User: The target is a bacterial thioesterase domain-containing protein.

Target sequence: MTQPFCFRFRVRYNECDAQQVVFNARYGDYVDIAMTEFFRALGCDYNSILAQGLDNQVVKLTTEWQSSARFDDVLEVFVSAVHLGNTSFTLEADIRHADEARAIATSQAVYVMMTTEPFEKTPVPDWLREKLQAGAPGVVIDQSGRR

Starting nanobody: QVQLQESGGGLVQAGGSLRLSCAASGNTSSILAYGWYRQAPGKERELVASIRKNYYIYYADSVKGRFTISRDNAKNTVYLQMNSLKPEDTAVYYCAASEYVRIFKEYLSEDEYDYWGQGTQVTVSS

Structure prediction before any mutation:
Amino acid sequence: MTQPFCFRFRVRYNECDAQQVVFNARYGDYVDIAMTEFFRALGCDYNSILAQGLDNQVVKLTTEWQSSARFDDVLEVFVSAVHLGNTSFTLEADIRHADEARAIATSQAVYVMMTTEPFEKTPVPDWLREKLQAGAPGVVIDQSGRR
Amino acid sequence: QVQLQESGGGLVQAGGSLRLSCAASGNTSSILAYGWYRQAPGKERELVASIRKNYYIYYADSVKGRFTISRDNAKNTVYLQMNSLKPEDTAVYYCAASEYVRIFKEYLSEDEYDYWGQGTQVTVSS
Repeated sequence: MTQPFCFRFRVRYNECDAQQVVFNARYGDYVDIAMTEFFRALGCDYNSILAQGLDNQVVKLTTEWQSSARFDDVLEVFVSAVHLGNTSFTLEADIRHADEARAIATSQAVYVMMTTEPFEKTPVPDWLREKLQAGAPGVVIDQSGRR
Repeated sequence: QVQLQESGGGLVQAGGSLRLSCAASGNTSSILAYGWYRQAPGKERELVASIRKNYYIYYADSVKGRFTISRDNAKNTVYLQMNSLKPEDTAVYYCAASEYVRIFKEYLSEDEYDYWGQGTQVTVSS
């Protein structure tokens, strides 16, 4: 069974409080990094989008936590599109502990599609809709240092 | 707004095959999931199969190995190939669609589907 796009990483010391628990605010960074790699895996990294006179902006980020992550944990961030609107789309990040498959957090990021000149909302182009609908199944970007 | 139109139902002998089609029209570019439901007389409507992407396909246990759901994105059409049909498969079959999904939810619950077709009758005689 093929899984959604996965970004895998190891929690670093400076991401945690004195009790070695990841700060809640740090999860925004995890989501942003995973989304960046997701777009790259789709073949539409940020510079490629800009080259087409387009930009995307995050206008809402919502995170719910189910459990904690700790220093030196390996986490997996699964990414898929969960809603495709006219000028917007929503990506979901499902964050799990790699070894236990334990749910850590779920985030949704709402993106709005913009033109760059003039700067205004625009419909999500068909080629991007197709890539978002397909996702990047089976792709793993592993930055945890595991083999 | 999305409209769904089923076709391909009919009367078939046990052991036979039918292919149902569900054509979607309207604002179909926002649809992320399709499902096939069925309702036999006197029974609750039940999920038969659903497809969200080429890799998120669900089948009810009662139809696994006999039914195949597929999707033609270019035609905005979803199919249900039904083989080795049994009298127990007799029901009205409904196509449903949703604009919303969740990443690890294997299949949507009935109330999460936004759009429904009128249904097509499948009758399997013994």

Expert: All structures and outcomes here are computed predictions, untested by experiment.

User: Numbering each chain sequentially, I'm thinking about K53->N for the binder. Worth it?

Expert: K53 has no reliable contacts, since the starting nanobody lacks a well-defined pose. The substitution is probably worthwhile: a gain in binding is predicted. A pose emerges, with N53 in CDR2 just grazing target Q133 and A134, so a short, neutral side chain may fit better than a long, charged one. This mutant becomes the template.

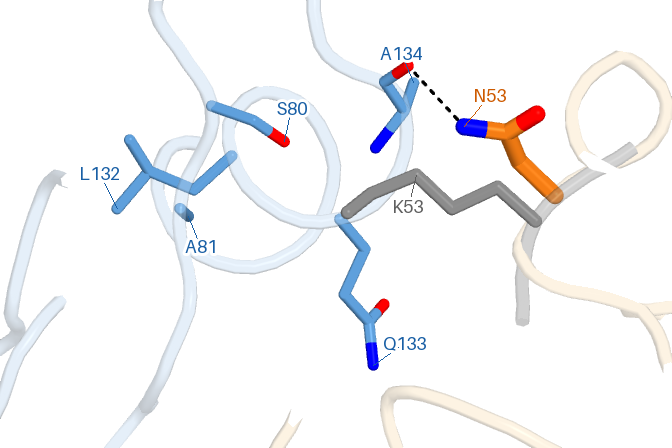
K53->N near target A81, Q133 and A134, with the old side chain gray, the new one orange and target residues blue. The close-ups each come from a single predicted structure, whose polar contacts are dashed; the description keeps to bonds found in a majority of the models.

User: F104 in CDR3 rests on target P4, F78, D94 and R96. After F104->D, does the binder bind more or less avidly?

Expert: Less avidly, by prediction. No convincing pose remains, probably because a small carboxylate cannot replace the ring's broad packing surface. The template keeps F104.

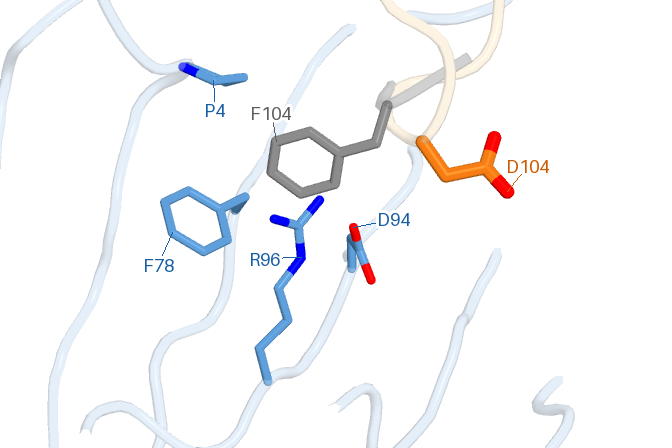
F104->D beside target P4, F78, D94 and R96.

User: Y100 in CDR3 packs against target H83 and hydrogen-bonds to it. Should Y100->W and F104->W go into affinity maturation together?

Expert: Yes; they are predicted to boost binding. W100 still lies against H83, without the hydrogen bond. W104 keeps phenylalanine's partners, adds target Q3 and hydrogen-bonds to D94. Elsewhere, binder N53 and N54 gain hydrogen bonds to target A81 and Q133, respectively. The larger rings may fill the interface better, though neither can be credited alone. Both enter the template.

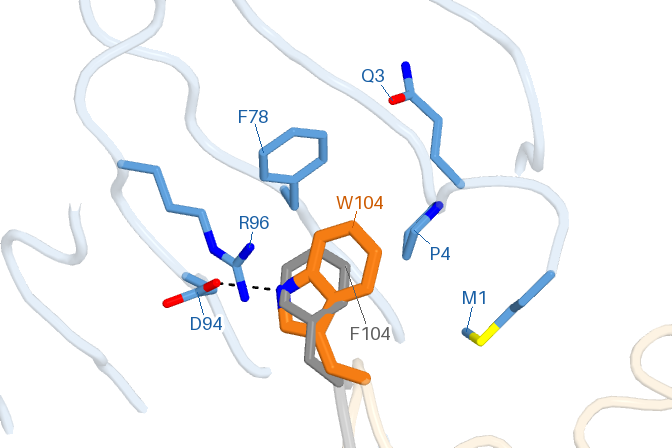
F104->W beside target Q3, P4, F78, D94 and R96.

User: Y56 in CDR2 touches target M1, T2 and P137 and hydrogen-bonds to T2's backbone. Is Y56->L worth it?

Expert: Probably not; binding is predicted to fall. Leucine reaches only M1, and a hydrogen bond to target Q133 shifts from binder N54 to S29. Tyrosine's reach and hydroxyl likely help hold the target's N-terminus, and Y56 stays.

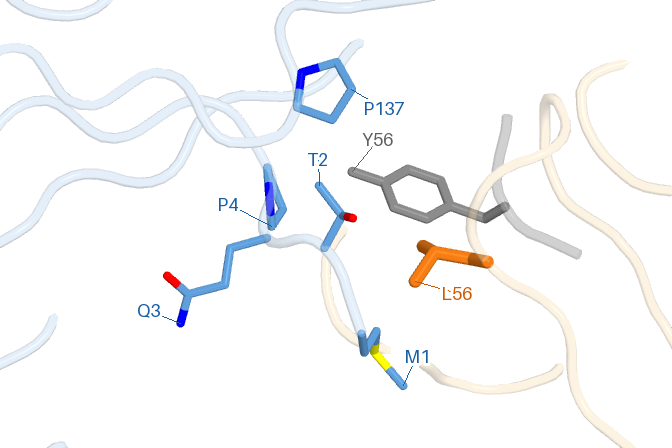
Y56->L near target M1, T2 and P137.

User: E110 in CDR3 has no lasting target contact. Is binding more or less avid after E110->P?

Expert: More avid, the prediction suggests. Proline makes no lasting contact either, so contacts don't explain the gain; it may stiffen the loop in a useful shape. P110 joins the template.

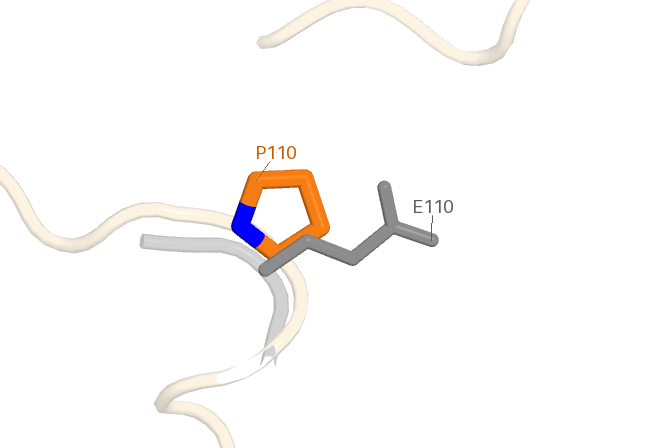
E110->P, with no target residue close enough to draw.

User: Binder W100 now lies against target V82 and H83. Should W100->K go into maturation?

Expert: No; it is predicted to undermine binding. Lysine keeps H83 but loses V82, and contacts around target R129 and Q133 rearrange. A thin, flexible chain probably covers this strand less well than an indole. W100 stays.

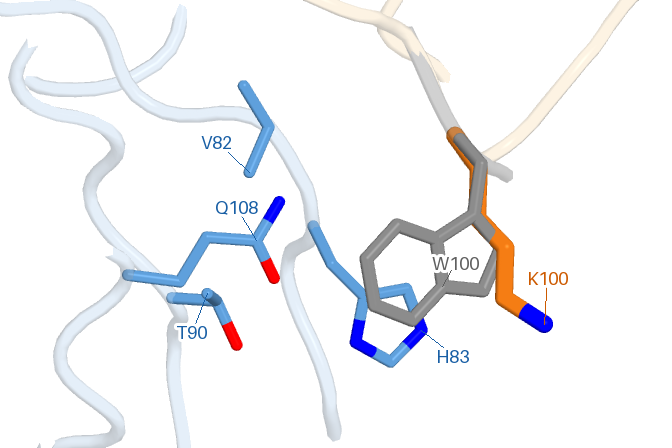
W100->K near target V82, H83 and T90.

User: Y55 in CDR2 touches target T2 and P137. I103 in CDR3 nestles against target P4, F78, V79, S80 and E92, its backbone hydrogen-bonding to E92. Are Y55->D and I103->D worth making together?

Expert: Probably not; binding is predicted to fall sharply, with no reliable pose left. Putting a carboxylate in a partly hydrophobic site beside acidic E92 is a plausible cause, but the two effects cannot be separated. Neither is kept.

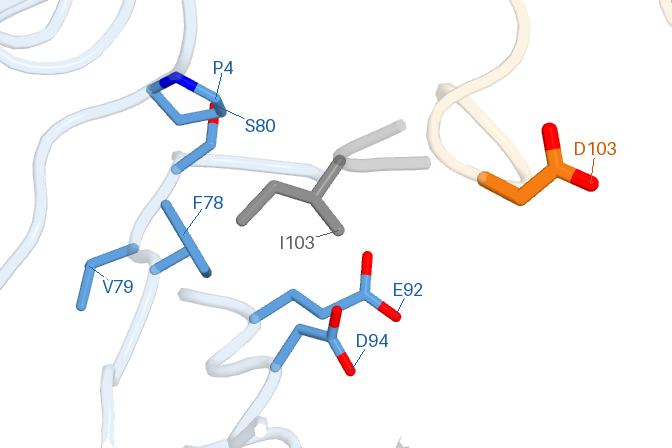
I103->D overlaid on the template's pose, near target P4, F78, V79, S80 and E92.

User: S29 in CDR1 meets target R129 through packing and a backbone hydrogen bond. With S29->Q and Y55->P, is binding tighter or looser?

Expert: Tighter, as modelled. Q29 keeps both interactions, while P55 leaves T2 and P137 and only brushes target A134. Binder N54 gains hydrogen bonds to target S80 and Q133, as binder I31 and N53 lose theirs to Q133. Proline may reshape CDR2 favorably, but the credit belongs to the pair. The template takes both.

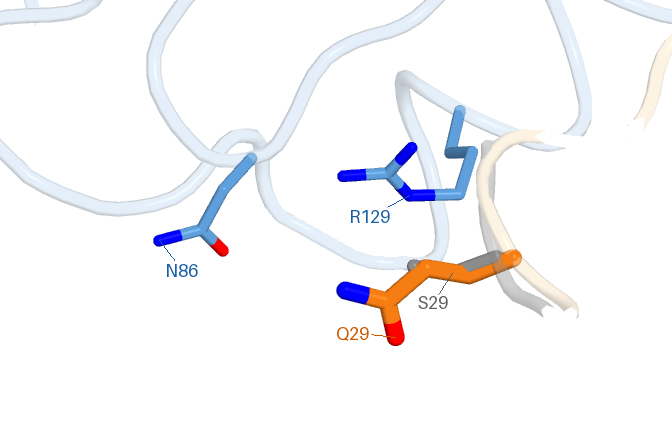
S29->Q near target N86 and R129.

User: V101 in CDR3 touches target V82, and their backbones share a hydrogen bond. Does V101->L belong in the maturation round?

Expert: No; it is predicted to undermine binding severely. The mutant has no dependable pose. Leucine is longer and lacks valine's strand-favoring beta branch, so it may disrupt the backbone pairing. V101 stays.

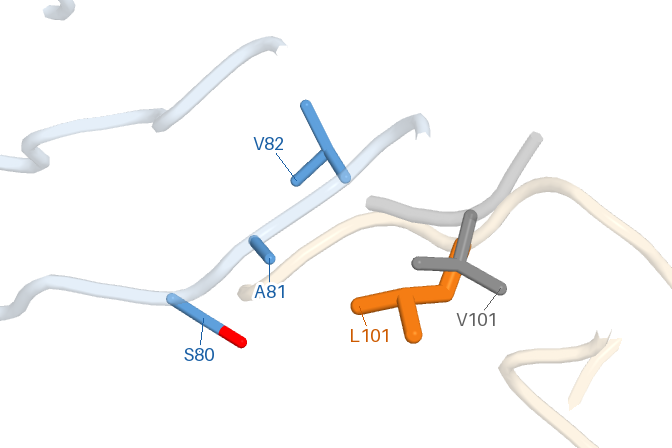
V101->L beside target S80, A81 and V82.

User: Binder Y56 still contacts target M1 and T2, hydrogen bond included. Is Y56->E worth a try?

Expert: Probably not; a large drop in binding is predicted. Glutamate touches only M1, and the binder loses hydrogen bonds to target R129, A81 and S80. As with leucine, the missing phenol ring seems to matter, and charge may add a penalty. Y56 remains.

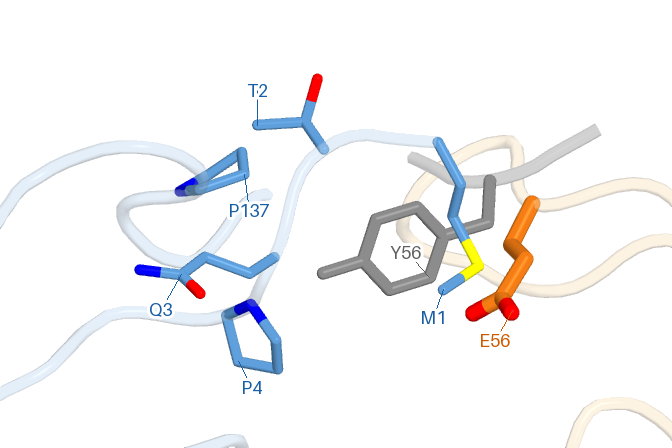
Y56->E near target M1, T2 and P137.

User: Binder Q29 contacts target R129, while S98 in CDR3 has no consistent target partner. More or less avid after Q29->S with S98->A?

Expert: Less avid, according to the prediction. S29 makes the same R129 contacts and A98 finds no steady partner, so the contacts leave the loss unexplained. The template is unchanged.

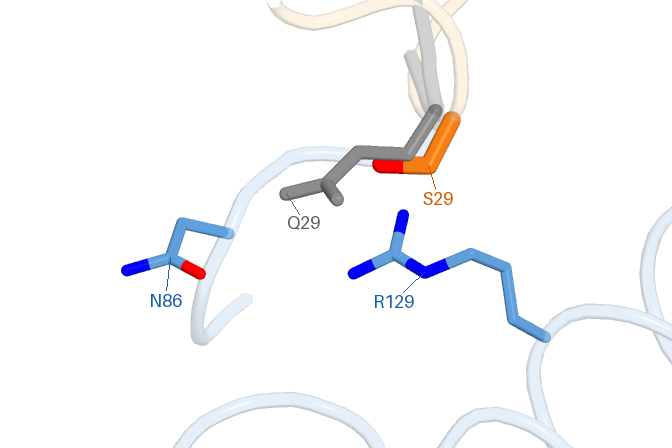
Q29->S near target N86 and R129.

User: Binder N53 now hydrogen-bonds to the backbone of target A81 and leans on Q133. Should N53->K go forward?

Expert: No; it is expected to weaken binding greatly. Like the starting nanobody, which also has K53, this mutant finds no clear pose. Lysine is probably too long for the space where asparagine's amide meets the backbone. N53 stays.

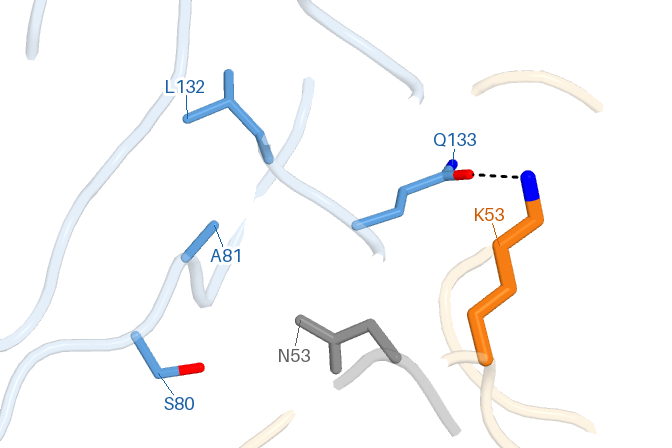
N53->K near target S80, A81, L132 and Q133.

User: Back to binder W100, against target V82 and H83. Is W100->F worthwhile?

Expert: Probably not; predicted binding falls steeply. Phenylalanine retains only H83, binder N54 loses its backbone bond to target Q133, and binder W104 loses target Q3. Tryptophan's breadth seems to matter more than aromaticity alone, though it is unclear why phenylalanine costs more than lysine does in the earlier template. W100 remains.

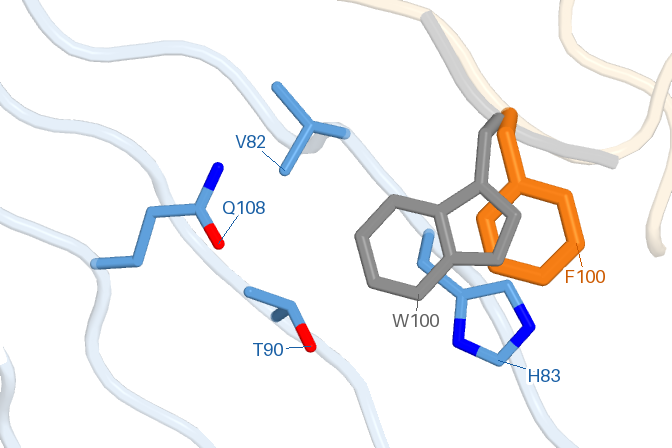
W100->F near target V82, H83 and T90.

User: L32 in CDR1 sits against target V82, H83 and L84. Is binding stronger or weaker after L32->V?

Expert: Apparently neither; predicted binding is about the same. Valine touches only L84, but binder I31 gains a backbone hydrogen bond to target Q133 and binder W100 reaches target T90, which may compensate. The template keeps L32.

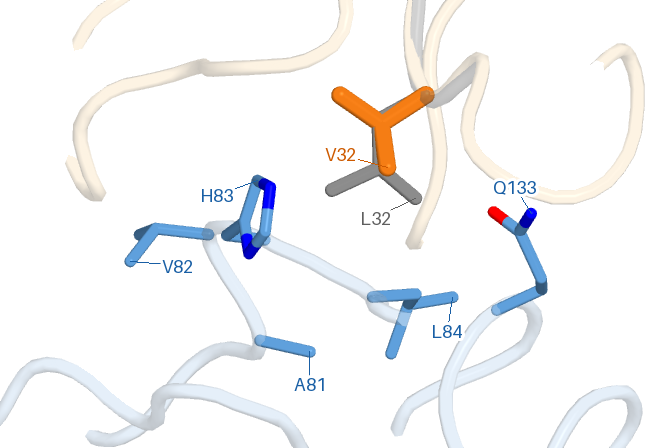
L32->V beside target V82, H83 and L84.

User: Binder I103 now touches target P4, F78, V79, S80, E92 and D94. Should I103->Y go into maturation?

Expert: No; a major loss of binding is predicted. No credible pose survives, suggesting that this snug site cannot take a bulky ring. I103 stays.

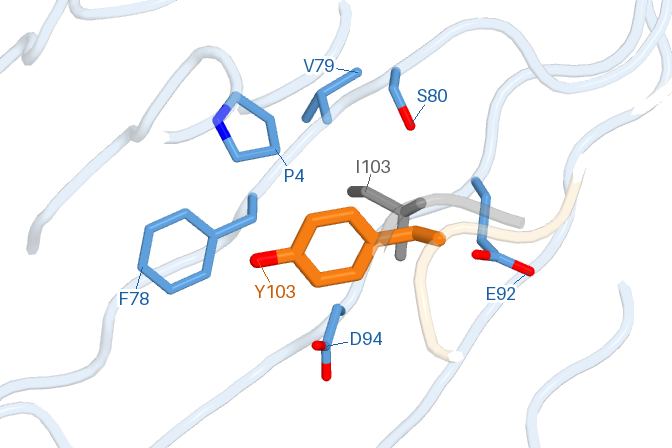
I103->Y among target P4, F78, V79, S80, E92 and D94.

User: Binder P55 only skims target A134, and binder S98 still lacks a steady partner. Is P55->Y with S98->A worth it?

Expert: Probably not; binding is predicted to decline. Y55 reaches target T2 and P137 and hydrogen-bonds to T2, while A98 makes no stable contact. Binder N54, however, loses its bonds to target S80 and Q133. That fits a loop-shaping role for proline, but S98->A is never tested alone and could contribute. Neither is adopted.

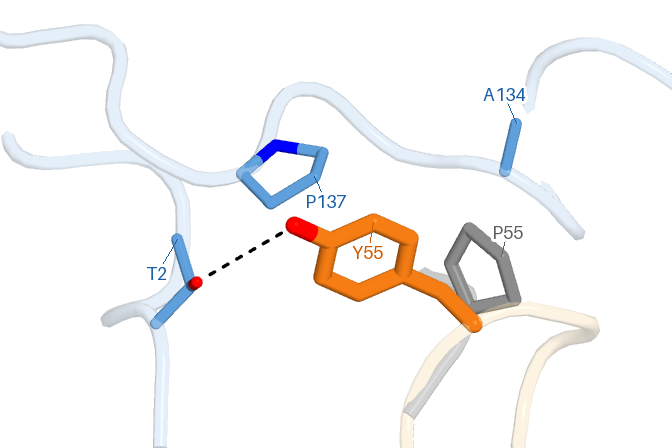
P55->Y near target T2, A134 and P137.

User: Which design comes out best, and what does this target want from a binder?

Expert: The best carries S29->Q, K53->N, Y55->P, Y100->W, F104->W and E110->P. It is predicted to bind far better than the start, with moderate confidence in its interface.

Final nanobody: QVQLQESGGGLVQAGGSLRLSCAASGNTQSILAYGWYRQAPGKERELVASIRNNPYIYYADSVKGRFTISRDNAKNTVYLQMNSLKPEDTAVYYCAASEWVRIWKEYLSPDEYDYWGQGTQVTVSS

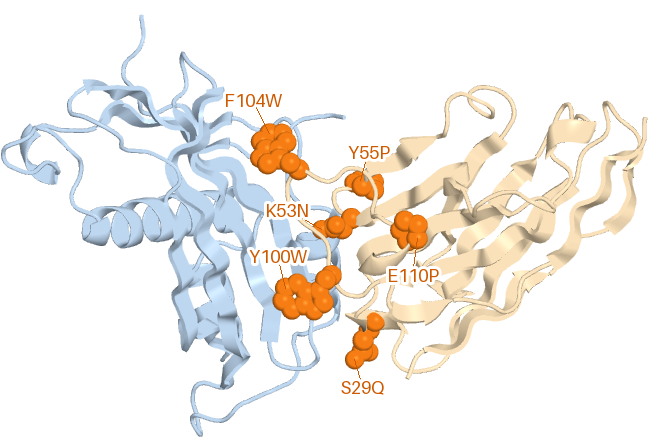
The final complex, with the target pale blue, the binder pale orange and side chains that differ from the start as orange spheres.

The predictions favor a CDR3 fitted closely to the target's strands: broad W100 against V82 and H83, compact V101 pairing with V82's backbone, branched I103 among P4, F78 and E92, and aromatic W104 over P4, F78, D94 and R96. Binder R102 adds a salt bridge to target E92, though no mutant tests it.

In CDR2, they favor small amides at 53 and 54, bonding to target A81, S80 and Q133, and tyrosine at 56 against the target's N-terminus. In CDR1, position 29 meets target R129, and 32 accepts leucine or valine. Prolines at binder 55 and 110 may help through loop shape, though only P110 is tested alone.

On the binder, the predictions argue against lysine at 53, leucine or glutamate at 56, lysine or phenylalanine at 100, larger side chains at 101 and 103, and aspartate at 104 and probably 103.